# Reshaping a minibinder for a zinc/iron-chelating domain protein

A phenylalanine on an open β-strand marks the binding site of this target, a zinc/iron-chelating domain-containing protein from Cystobacterineae. A 63-residue minibinder pairs its fourth strand with that strand, while its first helix covers the ring. All structures here, and all judgments of whether a change helps or harms binding, come from computation rather than experiment.

Target sequence: MKLAEETPGSGDLRIAWRRAVTETKAVLQKADAAWSRHGCPASGECCQLSVTKRQPFLWPSEWKLLEEQLKRSRRPMPAPRPDGACPFLDAQGKRCTVYESRPFGCRTFFCHRITGPAKVPSEDTNTLLDRLAALNLAVDAEAAPRAMLEWCADAEP

Starting binder: MSKRERSLRRVFEAEDIEPEGEPELIREDDGVSVYTFRRDGERYRVILYFSRHDFIYNVEIIQ

Binder residues 57, 59 and 61 form backbone hydrogen bonds with target F57, Q55 and K53, and the loop leading into them lies against the target's helices. Each variant is built on, and compared with, the best design so far.

## E15V/V59D/I61Y

Binder E15 hydrogen-bonds to target Q55, V59 rests on target Q55 and F57, and I61 pairs with target K53. The variant is predicted to bind far worse, and no reliable complex emerges. A lost hydrogen bond and a charge beside an aromatic ring are both plausible causes.

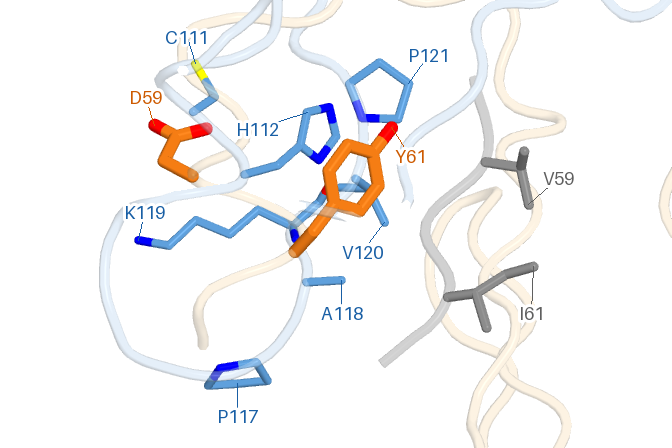
V59D and I61Y overlaid on the earlier pose near target H112 and A118, with old side chains gray, new ones orange and target residues blue. Dashes in these pictures mark polar contacts in a single prediction; only those that persist from model to model count as bonds in the text.

## Y49Q/F55E/E60D

Binder Y49 lies against target H112 and A118, F55 against target W59, A133, L137 and P145, and E60 forms a salt bridge with target R54. This combination ranks much lower, without a dependable pose. Putting a carboxylate into a hydrophobic patch may be the costliest part.

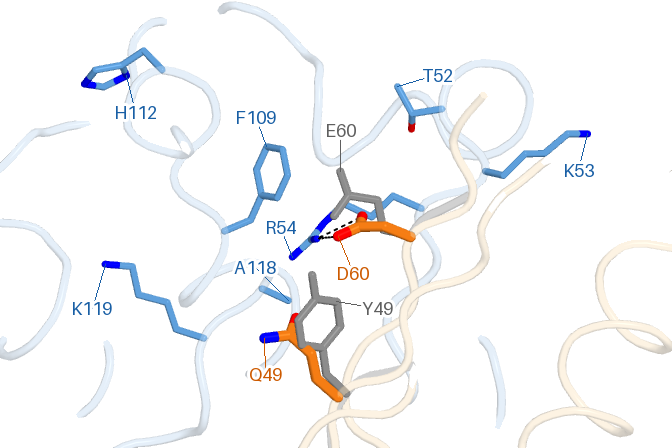
E60D and Y49Q with target R54, H112 and A118.

## S51E

Binder S51 sits against target L129. Replacing it is predicted to diminish binding sharply, and the binder's placement becomes uncertain. Glutamate is probably too long or too charged for a spot beside leucine.

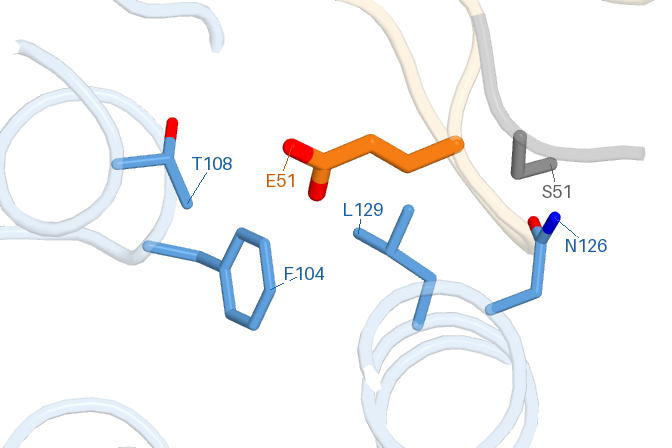
S51E overlaid on the earlier pose near target F104, N126 and L129.

## M1P/R10A/F55Y

Binder M1 has no lasting contact, R10 grazes target E150, and F55 occupies the hydrophobic patch. The variant comes out ahead in the prediction, and all three replacements are kept. Y55 retains the phenylalanine's partners, while A10 brushes target F57. These small differences do not reveal the source of the gain.

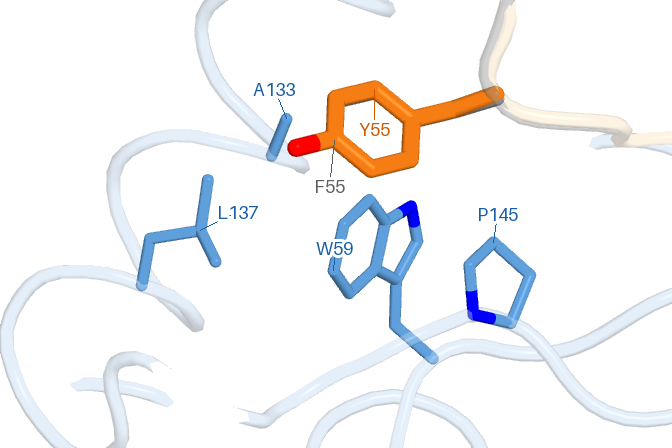
F55Y with target W59, A133, L137 and P145.

## V11I/E15D/N58V

Binder V11 touches target F57, E15 hydrogen-bonds to target Q55, and N58 to the backbone of target G105. The modelled interaction gets much weaker, with no trustworthy pose. Aspartate may not reach its partner, valine's side chain cannot hydrogen-bond, and isoleucine may crowd the ring.

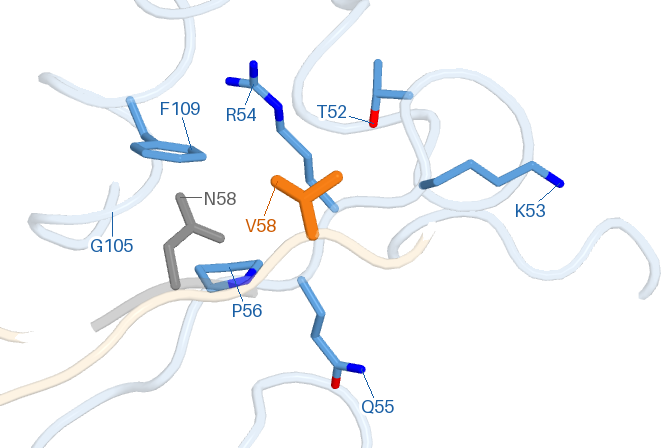
N58V overlaid on the earlier pose near target R54, Q55 and G105.

## V11M/Y49M/Y57L

Binder V11 meets target F57, Y49 now meets target F109 and A118, and Y57 lies on target F104 and L129. The variant falls far behind in the prediction and finds no convincing placement. All three new side chains are hydrophobic, so shape may matter as much as greasiness.

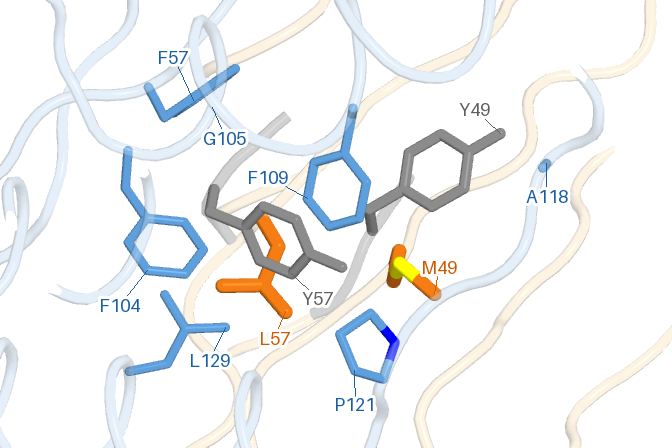
Y57L and Y49M with target F104, F109, A118 and L129.

## E13R/A14V/G31S

Binder E13 has no regular partner, A14 skims target Q55, A147 and L149, and G31 skims target V120 and P121. The new design is predicted to bind better and becomes the best design so far. R13 forms a salt bridge with target E150, V14 settles on target A147, and binder R52 gains packing against target D130. Complementary charge and fuller packing could both contribute.

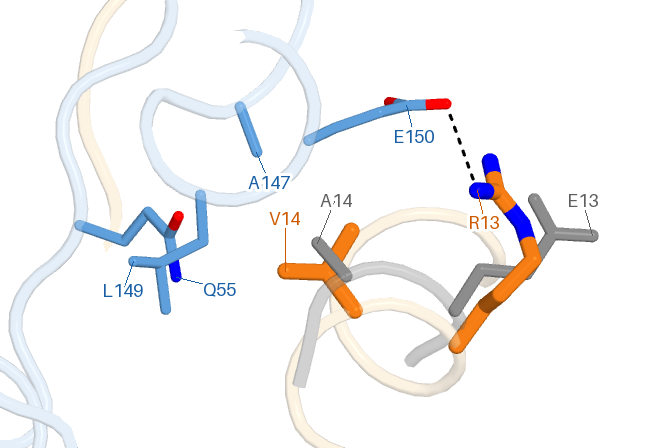
A14V and E13R with target Q55, A147, L149 and E150.

## E60K

Binder E60 forms a salt bridge with target R54. Reversing its charge leaves predicted binding about the same, and glutamate stays. K60 hydrogen-bonds to the backbone of target T52, which may offset the loss; the salt bridge appears dispensable.

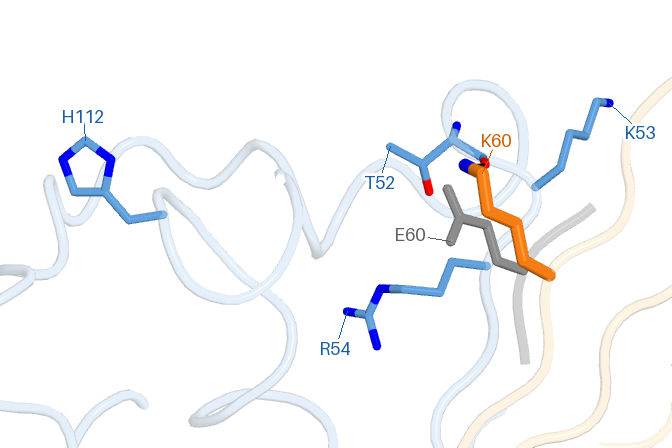
E60K with target T52, K53 and R54.

## Y55W/N58S/E60W

Binder Y55 covers the hydrophobic patch, N58 bonds to target G105, and E60 pairs with target R54. The variant ranks far lower. The binder shifts, neither tryptophan holds a contact, and S58 only grazes target F57. The large rings may not fit, though the lost hydrogen bond could also matter.

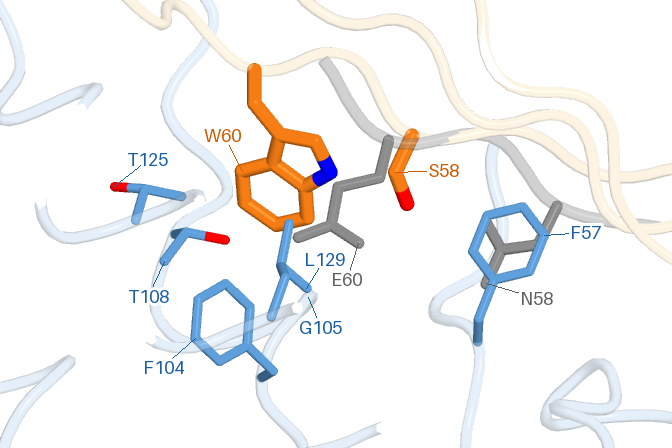
E60W and N58S, with the earlier binder overlaid, near target F57, F104 and G105.

## V14A/S31G/I56L

Binder V14 rests on target A147, S31 brushes target V120, and I56 touches target F57. Together the replacements are predicted to diminish binding greatly. A14 meets target E150 instead, and L56 still reaches the ring. Binder V59 trades its packing on target Q55 for F57, and R52 loses packing on D130. This rearrangement does not clearly explain so large a drop.

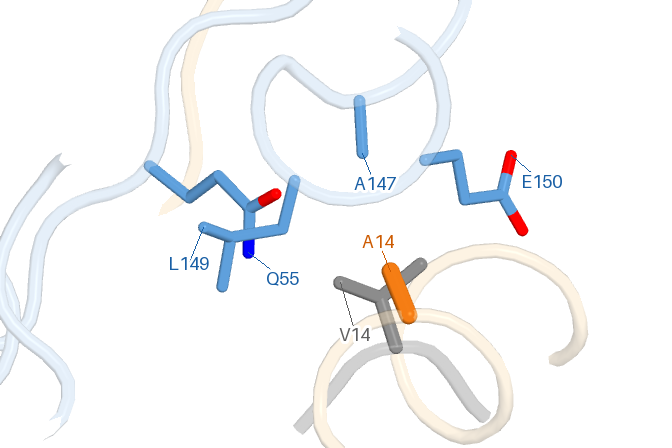
V14A with target Q55, A147, L149 and E150.

## Y55L/I56Y/E60Y

Binder Y55 contacts the patch around target W59, I56 contacts target F57, and E60 contacts target R54. The modelled interaction becomes far weaker, leaving no credible pose. Leucine may underfill the patch, or the new tyrosines may crowd the paired strands.

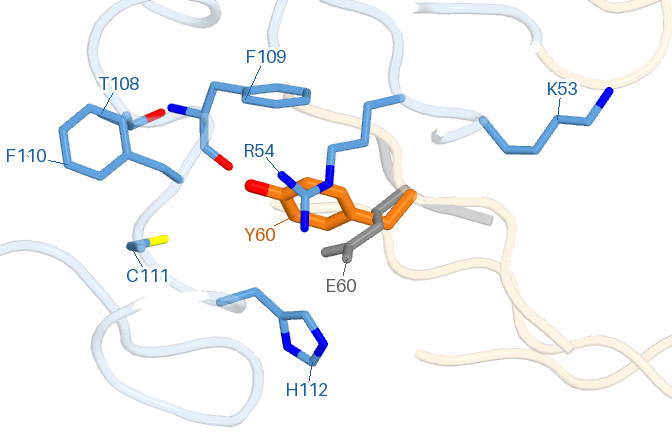
E60Y overlaid on the earlier pose near target K53, R54 and H112.

## V14L/S51N/E60R

Binder V14 touches target A147, S51 touches target L129, and E60 pairs with target R54. This variant is predicted to bind much worse. L14 moves to target Q55, N51 stays on L129, and R60 lies against R54 and H112, while binder Y55 loses target A133. Since lysine is tolerated at 60, added bulk seems a likelier cause than positive charge alone.

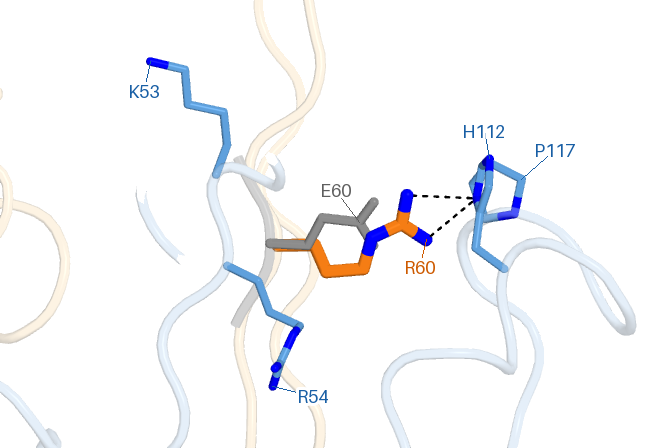
E60R with target K53, R54 and H112.

## Y49E

Binder Y49 has no persistent target contact in the current model. Its replacement ranks far lower. E49 has no partner either, and the binder adopts another pose. Direct contacts do not explain this; the tyrosine may support the binder's own sheet.

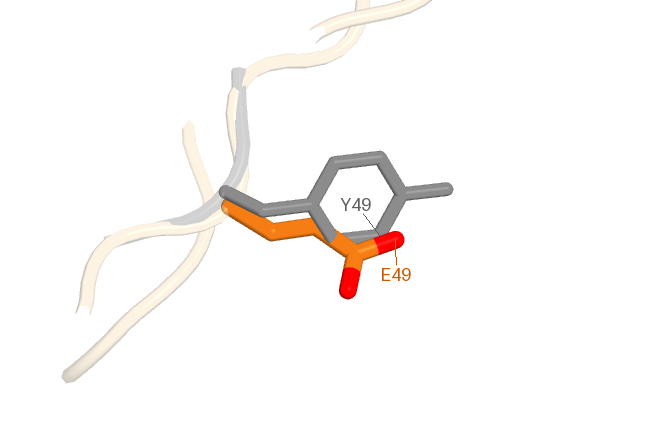
Y49E with the earlier binder overlaid and no target residue close enough to draw.

## Y57R

Binder Y57 pairs with the backbone of target F57 and lays its ring on target F104 and L129. With arginine, the design comes out far behind in the prediction. Backbone pairing and the L129 contact survive, but F104 is lost, as is binder N58's hold on target G105. The aromatic ring probably seats this stretch of strand.

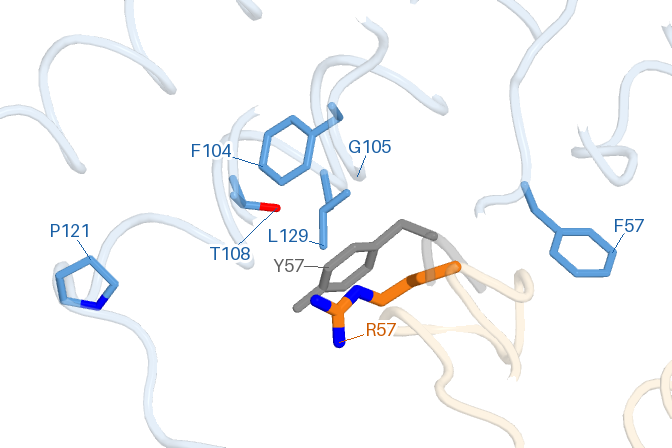
Y57R with target F57, F104, G105 and L129.

## H53Y/I56T/Y57S

Binder H53 grazes target D130, I56 touches target F57, and Y57 covers target F104 and L129. The variant ranks much lower. In its altered pose, Y53 takes over the former contacts of Y57, T56 meets target R54, and S57 pairs with target K53. The strand has slipped register, perhaps because the site draws in whichever tyrosine is available.

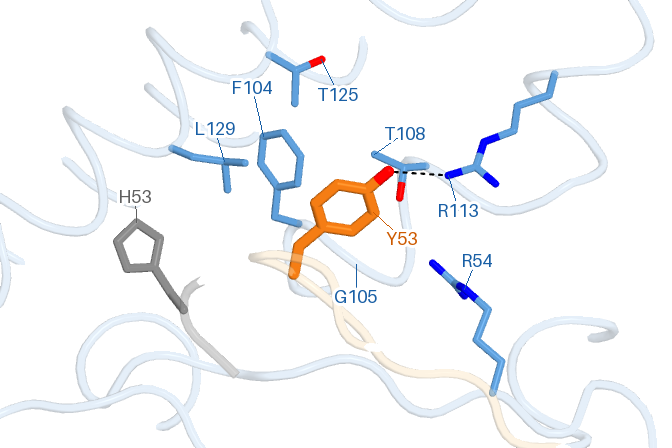
H53Y, with the earlier binder overlaid, near target F104, G105 and L129.

## V59A

Binder V59 pairs with target Q55 through its backbone and also presses against it. Alanine is predicted to boost binding and is kept. The backbone bond remains, while binder A10 now packs against target F57 and V14 against target Q55. The smaller side chain probably lets the helix settle closer.

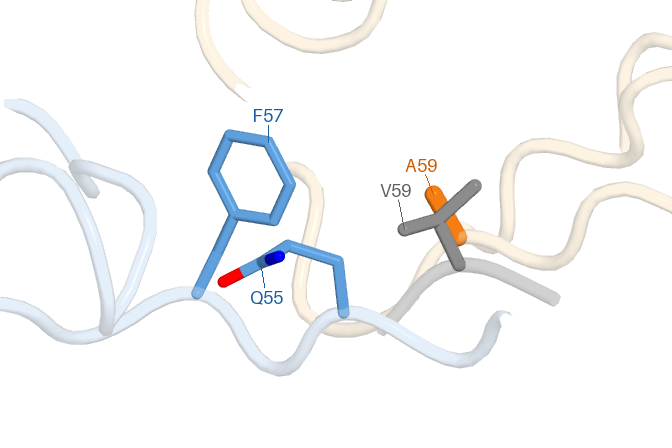
V59A with target Q55 and F57.

## S31G

Binder S31 now has no consistent contact. The variant ranks about level, so serine stays. G31 brushes target P121 and binder V32 gains target V120, but this edge of the interface seems to contribute little.

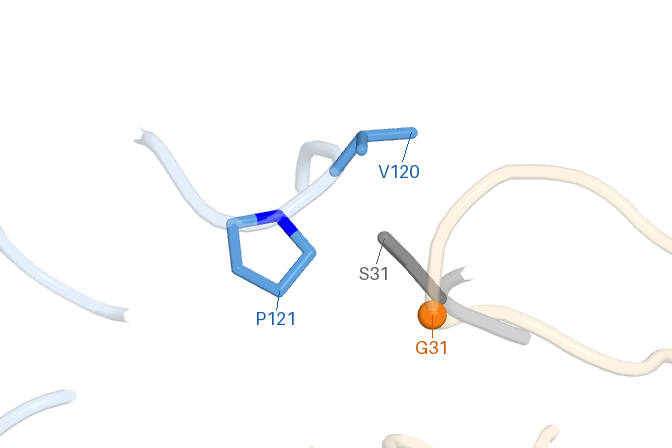
S31G with target V120 and P121.

## V11I/V32L/A59D

Binder V11 rests on target F57, V32 has no stable contact, and A59 pairs with target Q55. The modelled interaction gets far weaker, with no well-defined pose. Aspartate at 59 and isoleucine at 11 have each appeared in an earlier poorly ranked variant, and either may disturb the packing around target F57.

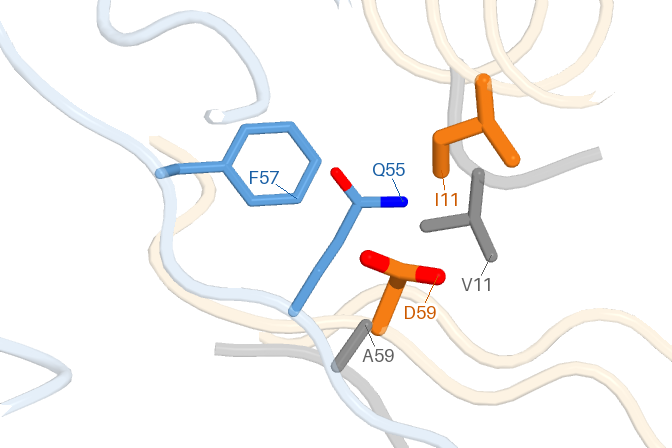
A59D and V11I with target Q55 and F57.

## The resulting design

The best design carries M1P/R10A/E13R/A14V/G31S/F55Y/V59A. It ranks far above the starting binder, and its interface is predicted with confidence.

Final binder: PSKRERSLRAVFRVEDIEPEGEPELIREDDSVSVYTFRRDGERYRVILYFSRHDYIYNAEIIQ

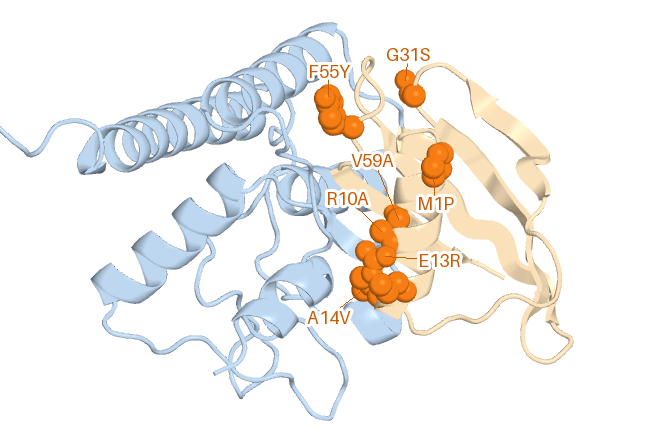
The whole complex, with the target pale blue, the binder pale orange and the side chains changed from the start as orange spheres.

## What the target wants

The predictions favor a binder strand paired in register with target K53, Q55 and F57. Its best-supported features are tyrosine at 57, against target F104 and L129, and a small alanine at 59. Compact hydrophobic residues at binder positions 10, 11, 14 and 56 surround target F57, Q55 and A147. In the loop, the models favor a small serine at 51 and phenylalanine or tyrosine at 55, over the patch around target W59.

Polar contacts complete the modelled interface: binder R13 with target E150, E15 with Q55, R52 with E123 and D130, and N58 with G105 and T108. None is tested by a lone replacement. Position 60 accepts glutamate or lysine, and 31 accepts serine or glycine.

The predictions argue most directly against glutamate at 49 or 51 and arginine at 57. Aspartate at 59, larger residues at 11, rings at 60 and other side chains at 55 also deserve caution, although they rank poorly only as parts of combinations.